Mutational analysis of a minibinder against a CHC2-type zinc finger protein

The starting design is a helical minibinder of 85 residues, modelled against the strands and adjoining loops of its target, a zinc finger CHC2-type domain-containing protein. All structures and effects described here come from computation, not from experiment.

Starting design: SKERQRKIKLVEGVAKDFLQYIEDNDRFDKKDIKKAAKALMKAVGTDPNEVIDLLSEALRQSPDSPLNFIYDIFYDFFSKLAEQQ

Target sequence: MGFRKLRLSIEEAKEMDMVNYLSSLGHEPLKIRNNDHWYLSPLREEKTPSFKINRKLNRWYDHGLGKGGNLVDFGIEYHRCTVGELLDSLSGNFSLQQPIIHHAKVEE

Structure prediction before any mutation:
């Protein structure tokens, strides 16, 4: 019978827009400066947005962790999964749990 | 000054090299940042406060440049280094 489309390749996953991807996970930027979209880090607790995505480069950096990368690198860090599990999740064939991260509300 | 503009061009060059590294290797961490920061110090000087001033000017001169992603990373590194002094 019908099956879902073939799994996304790593290359296809890397090209997905990271701002849209984080939005699908429930994370929205707190400010935008040029191409940099700043977030409270989805990877750790913090009160000041020090995680950013440069939308033109489609790359992230977390100033608190001192690391960055592409969408696949973020996804495996965020879900603590294998690359294969991430690709299956992005293809709609597998469900990944999201970490529970509590951020203080940013007033204004 | 011509000397300051020359150093800003060197900052730009080191940042371009690091951006190329990130594009070639995808992920990067503190070790990669430290190596790139050492290359920057070799090019323009080892005083973190002077490097911060050069990075601030580079950011101001090119507000829409993708190199600003790199300048912010360097700025954070040298700000922390300056605090250790």

The binder's fourth helix lies across the target. From it, Pro66 rests on target Leu57, Phe69 sits among target Lys52, Asn54, Leu57, Arg59, Trp60 and Tyr61, and Ile73 meets the same tyrosine. Binder Asp72 pairs with target Lys52, while Asp76 and Lys80 reach target His63. Leu19, on the binder's first helix, also touches target Leu57. Binder Phe28, in the following loop, and Lys30, on the second helix, make backbone-to-backbone hydrogen bonds with target Gly68 and Gly66, respectively. Each variant is made from, and compared with, the best design so far, called the template.

When Ile73Thr is introduced, the predicted complex is much weaker. Threonine still touches target Tyr61, but it is smaller and more polar than isoleucine and probably covers the aromatic ring less well. New contacts from binder Asn68 to target Asn34, and from the binder's Phe69 backbone to target Lys52, do not compensate. The mutation is discarded.

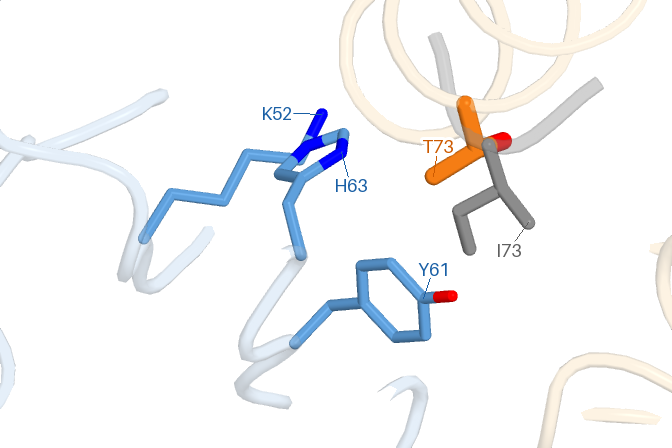
Ile73Thr, with the old side chain in gray, the new one in orange, and target Lys52, Tyr61 and His63 in blue. Dashes in these pictures mark polar contacts in a single prediction; only those that persist from model to model count as bonds in the text.

For the variant combining Arg27Tyr, Phe28Ser and Ile73Tyr, the interface is computed to bind far worse, and the template stands. In the template's loop, Arg27 lies against target Asp73 and Phe28 covers target Tyr61, Gly68 and Gly69. The variant cannot be placed reliably on the target. Altering two side chains around target Tyr61 may be responsible, but the three mutations cannot be judged separately.

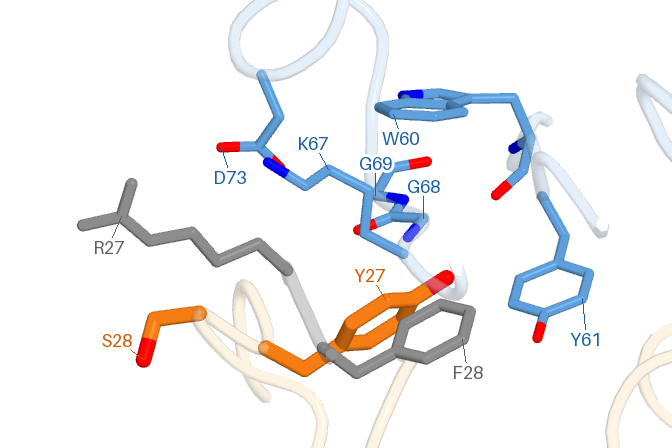
Phe28Ser and Arg27Tyr, overlaid on the template's pose, with target Trp60, Tyr61, Gly68, Gly69 and Asp73.

Per the model, Pro63Glu probably boosts affinity for the target. This loop position gives up a backbone hydrogen bond to target Asn34, and the glutamate finds no lasting partner. The gains appear elsewhere: binder Ser65 now hydrogen-bonds to target Asn35 and the Asn34 backbone, and binder Glu23 meets target Leu57, although binder Phe69 loses touch with target Arg59. Removing a rigid proline may let the nearby helix settle more favorably. This variant becomes the template.

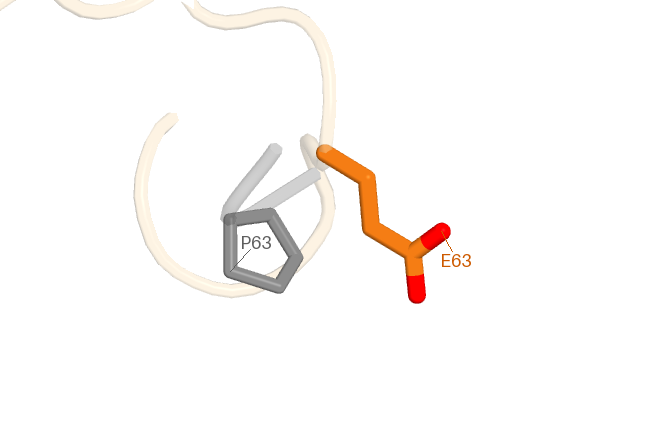
Pro63Glu, with the earlier binder overlaid on the variant's pose and no target residue near enough to draw.

The bottom line on Ser65Ala, Pro66Leu and Phe69Leu together is much poorer predicted binding, and none is kept. In the template's fourth helix, Ser65 hydrogen-bonds to target Asn34, Asn35 and Asn54, Pro66 rests on target Lys56 and Leu57, and Phe69 lies against the strands. No dependable complex emerges, so the loss of a hydroxyl and two rings is only a plausible explanation.

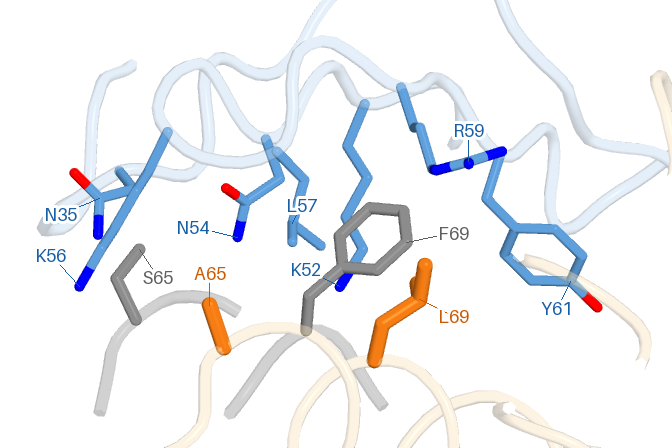
Phe69Leu and Ser65Ala with target Asn35, Lys52, Asn54, Leu57 and Tyr61.

Carrying Ile22Pro, Arg27Lys and Phe69Tyr, the binder is expected to be far weaker than the template, which is retained. There, binder Ile22 touches target Arg59 and binder Arg27 forms a salt bridge with target Asp73. Proline could distort the first helix, and the added hydroxyl at binder position 69 could crowd its site, but the variant's position is too uncertain to tell.

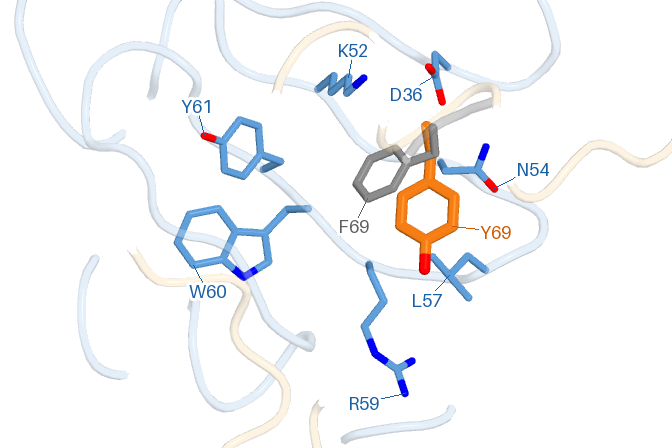
Phe69Tyr, overlaid on the template's pose, with target Lys52, Asn54, Leu57, Trp60 and Tyr61.

When Asp26Gly is introduced, the modelled complex is about as tight as before. The loop aspartate makes salt bridges with target Lys14 and Arg59 and a hydrogen bond with target Asn70, whereas glycine only grazes the surface. Binder Arg27 trades its salt bridge with target Asp73 for a backbone hydrogen bond, and binder Ser65 loses its bond to target Asn34. The charge pairs may contribute little overall, as is common where water competes for them. The template is unchanged.

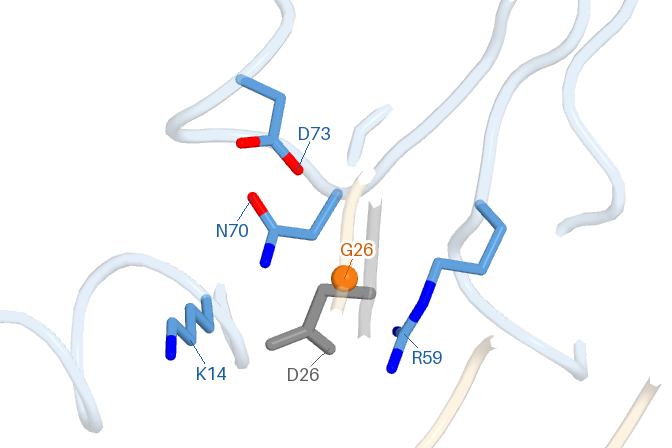
Asp26Gly with target Lys14, Arg59, Asn70 and Asp73.

For the Pro66Ala variant, the interface is predicted to bind worse. The proline ring fits against target Lys56 and Leu57, while alanine scarcely reaches the leucine, and binder Ser65 loses its bond to the target's Asn34 backbone. Proline is well tolerated near the start of a helix, and here it probably supplies nonpolar contact while steadying its neighbor. It stays.

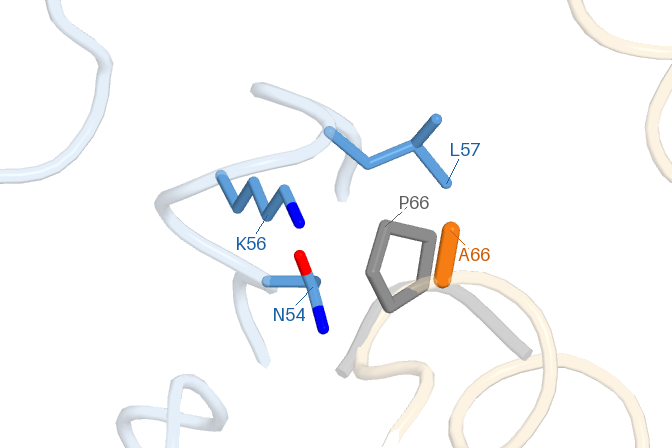
Pro66Ala with target Asn54, Lys56 and Leu57.

According to the model, Phe69Leu alone sharply lowers affinity. Phenylalanine contacts target Lys52, Asn54, Leu57, Trp60 and Tyr61, but leucine reaches only the lysine. Hydrogen bonds from binder Ser65 and Lys80 to the target backbone also disappear. Hydrophobicity is apparently not enough, and the broad, flat ring may be needed to seat the whole helix. The template keeps Phe69.

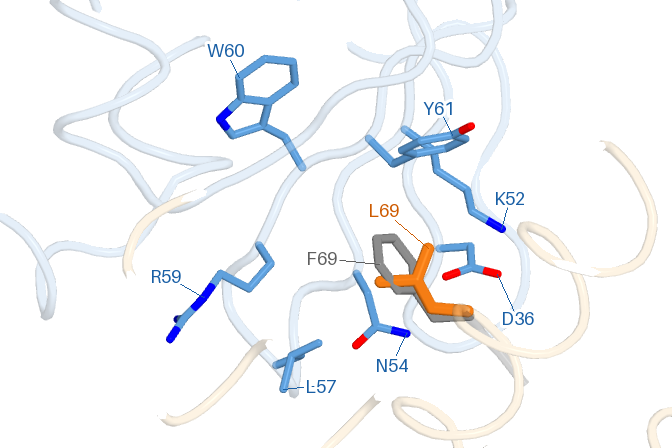
Phe69Leu with target Lys52, Asn54, Leu57, Trp60 and Tyr61.

The net result of Val14Ile, Asp26Gly and Lys30Leu is improved predicted binding. Binder position 14, in the first helix, has no stable target contact before or after. Leu30 preserves the lysine's backbone bond to target Gly66, and Gly26 again forfeits the aspartate's salt bridges. The backbones of binder Glu23 and Arg27 gain hydrogen bonds to target Arg59 and Asp73, respectively, and binder Phe69 regains contact with that arginine. Since Asp26Gly alone changes little, the benefit probably involves one or both hydrophobic substitutions, perhaps through the binder's own packing. All three pass into the new template.

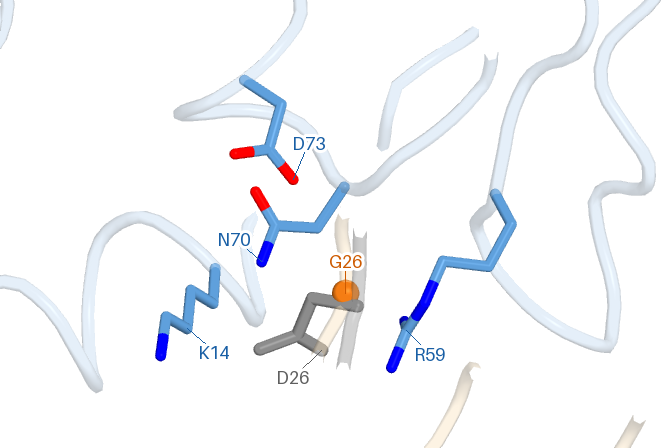
The Asp26Gly site of this variant with target Lys14, Arg59, Asn70 and Asp73.

With Phe69Asp, the binder is expected to be much weaker than the template, and the mutation is dropped. No reliable bound arrangement is found. A short, charged side chain presumably cannot replace a ring lying against target Leu57, Trp60 and Tyr61, even with the target's positive Lys52 and Arg59 close by.

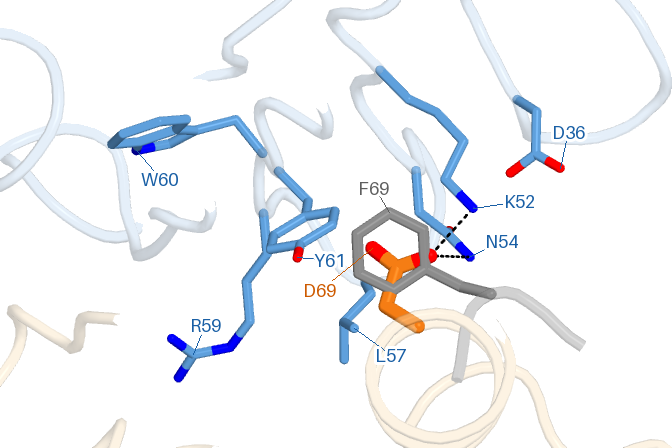
Phe69Asp with target Asp36, Lys52, Leu57, Arg59, Trp60 and Tyr61.

When Ser65Arg is introduced, the computed complex is far weaker. Serine's hydrogen bonds to target Asn34, Asn35 and Asn54 give way to simple contact with the first of these, and binder Asp76 loses its hydrogen bond to target His63. Arginine is probably too long for a site where a small hydroxyl bonds at close range. Serine is retained.

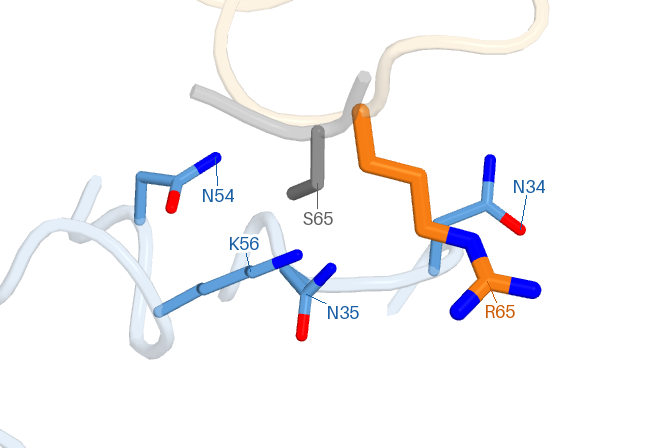
Ser65Arg with target Asn34, Asn35, Asn54 and Lys56.

For the variant with Phe69Leu, Asp76Phe and Lys80His, predicted binding is far worse, and the template stands. Binder Asp76 and Lys80 ordinarily hydrogen-bond to target His63 and its backbone, but no trustworthy structure shows what their replacements do. Phe69Leu is already very damaging alone, so this result says little about the other two mutations.

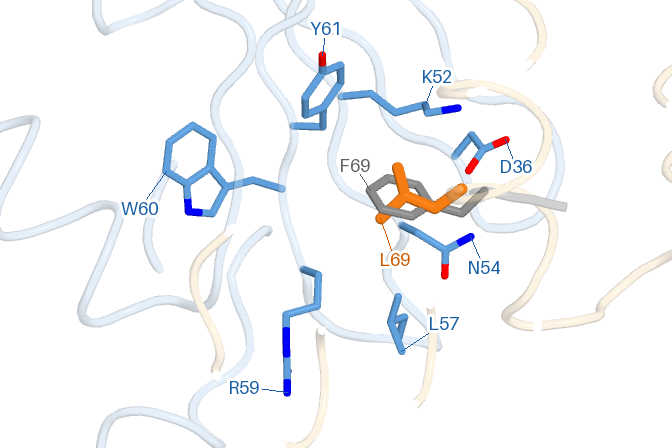
The Phe69Leu site of this variant with target Lys52, Asn54, Leu57, Trp60 and Tyr61.

Per the model, Gln84Ala probably leaves affinity about the same. The position lies at the far end of the binder's fourth helix, where neither residue engages the target steadily. The mutation is not carried forward.

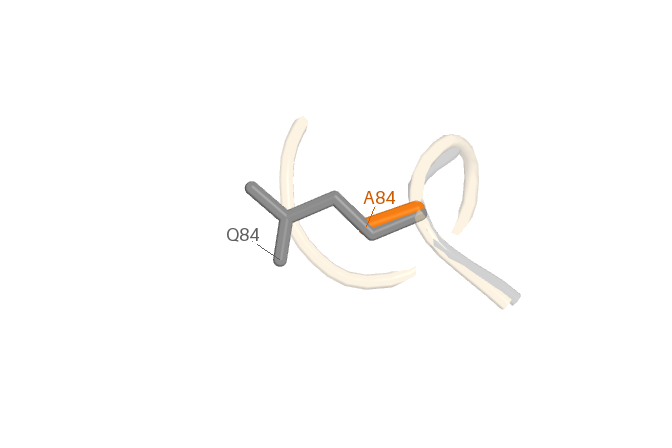
Gln84Ala, with no target residue near enough to draw.

Taken together, Leu19Asp, Gly26Tyr and Pro66Tyr give much poorer predicted binding. Several contacts are new: binder Asp19 and Glu23 form salt bridges with target Arg59, and binder Tyr26 lies against target Ile10 and Asn70. However, binder positions 19 and 23 both leave target Leu57, and Tyr66 keeps that leucine but loses target Lys56. The backbone bonds from binder Glu23 and Arg27 also vanish. Added charge pairs seem a poor exchange for this packing and hydrogen bonding, though no single mutation can be blamed. The variant is set aside.

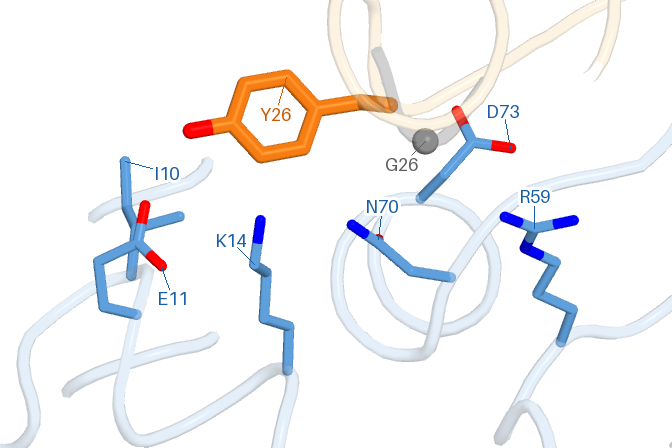
Gly26Tyr with target Ile10, Glu11, Lys14, Arg59, Asn70 and Asp73.

Carrying Ile70Val, the binder is predicted to perform much like the template, which is kept. Although it adjoins Phe69 in the fourth helix, this binder position makes no persistent target contact with either side chain, and the loss of a methyl group appears tolerated.

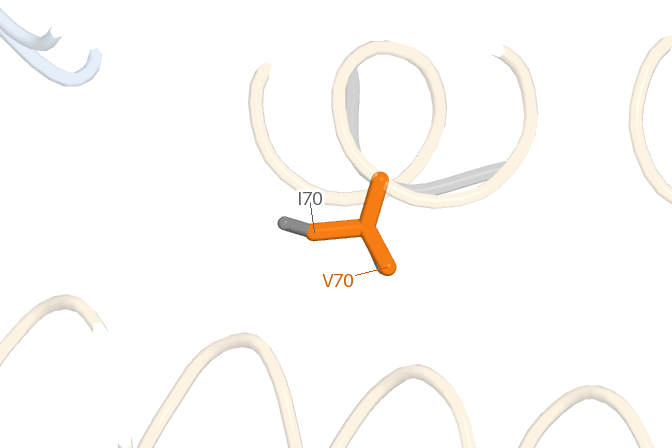
Ile70Val, with no target residue close enough to show.

When Arg27Leu, Asp72Ser and Lys80Ala are introduced, the modelled complex is much weaker. Binder Leu27 preserves the contacts with target Asp73. Ser72 removes a like-charge approach to target Asp36 but reduces the salt bridge with target Lys52 to a hydrogen bond, and Ala80 no longer reaches the target's His63 backbone. Binder Glu23 also loses target Leu57 and Arg59, and binder Ser65 its bond to target Asn35. The two fourth-helix mutations are the likelier causes, although neither is tested alone. None is adopted.

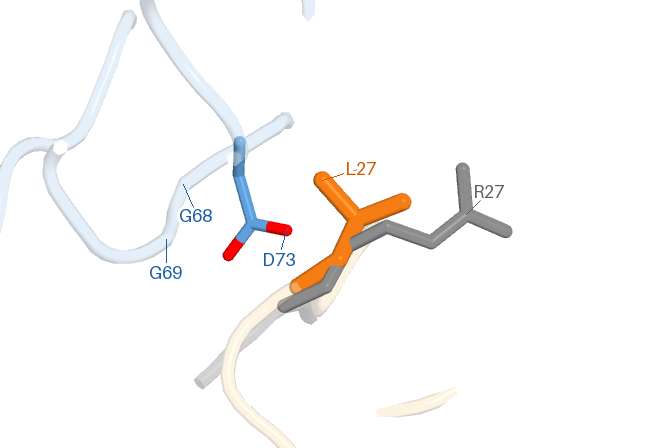
Arg27Leu with target Gly68, Gly69 and Asp73.

For the Lys2Leu variant, the interface is computed to bind about equally well. Neither side chain makes lasting target contact from this position at the start of the binder's first helix, and the template remains as it is.

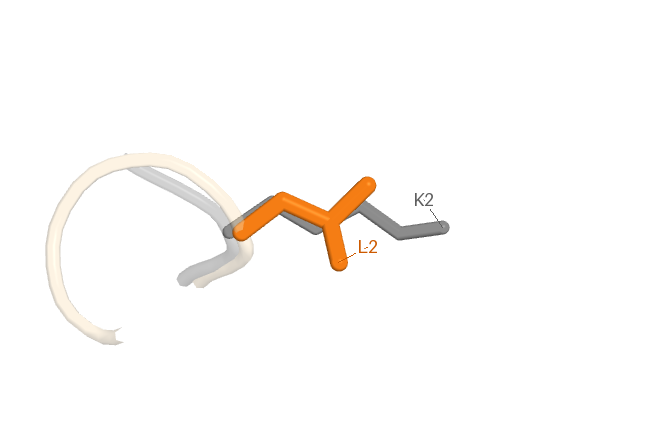
Lys2Leu, with no target residue near enough to draw.

The best design overall carries Val14Ile, Asp26Gly, Lys30Leu and Pro63Glu, and is predicted to bind far better than the starting design, with a confidently modelled interface.

Final design: SKERQRKIKLVEGIAKDFLQYIEDNGRFDLKDIKKAAKALMKAVGTDPNEVIDLLSEALRQSEDSPLNFIYDIFYDFFSKLAEQQ

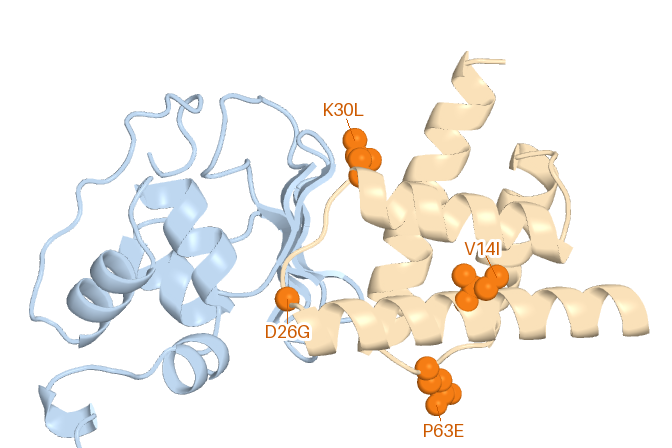
The final complex, with the target in pale blue, the binder in pale orange, and side chains that differ from the start as orange spheres.

The predictions favor a binder anchored by its fourth helix. Position 69 calls for phenylalanine against the target's strands, position 73 for a hydrophobic residue such as isoleucine on target Tyr61, position 66 for proline against target Lys56 and Leu57, and position 65 for a small hydrogen-bonding serine among the target's asparagines. Evidence from combined mutations, which is less direct, supports keeping binder Leu19 and Phe28 for packing, Asp72 opposite target Lys52, and Lys80 beside target His63.

The predicted gains come from mutations around these anchors, including removal of the binder's loop proline at 63, and appear to act indirectly. Binder positions 2, 26, 70 and 84 each tolerate the single substitution tried. The changes to avoid are shrinking the nonpolar anchors or making them polar, putting a bulky residue at binder position 65, and probably giving up packing on target Leu57 in exchange for salt bridges.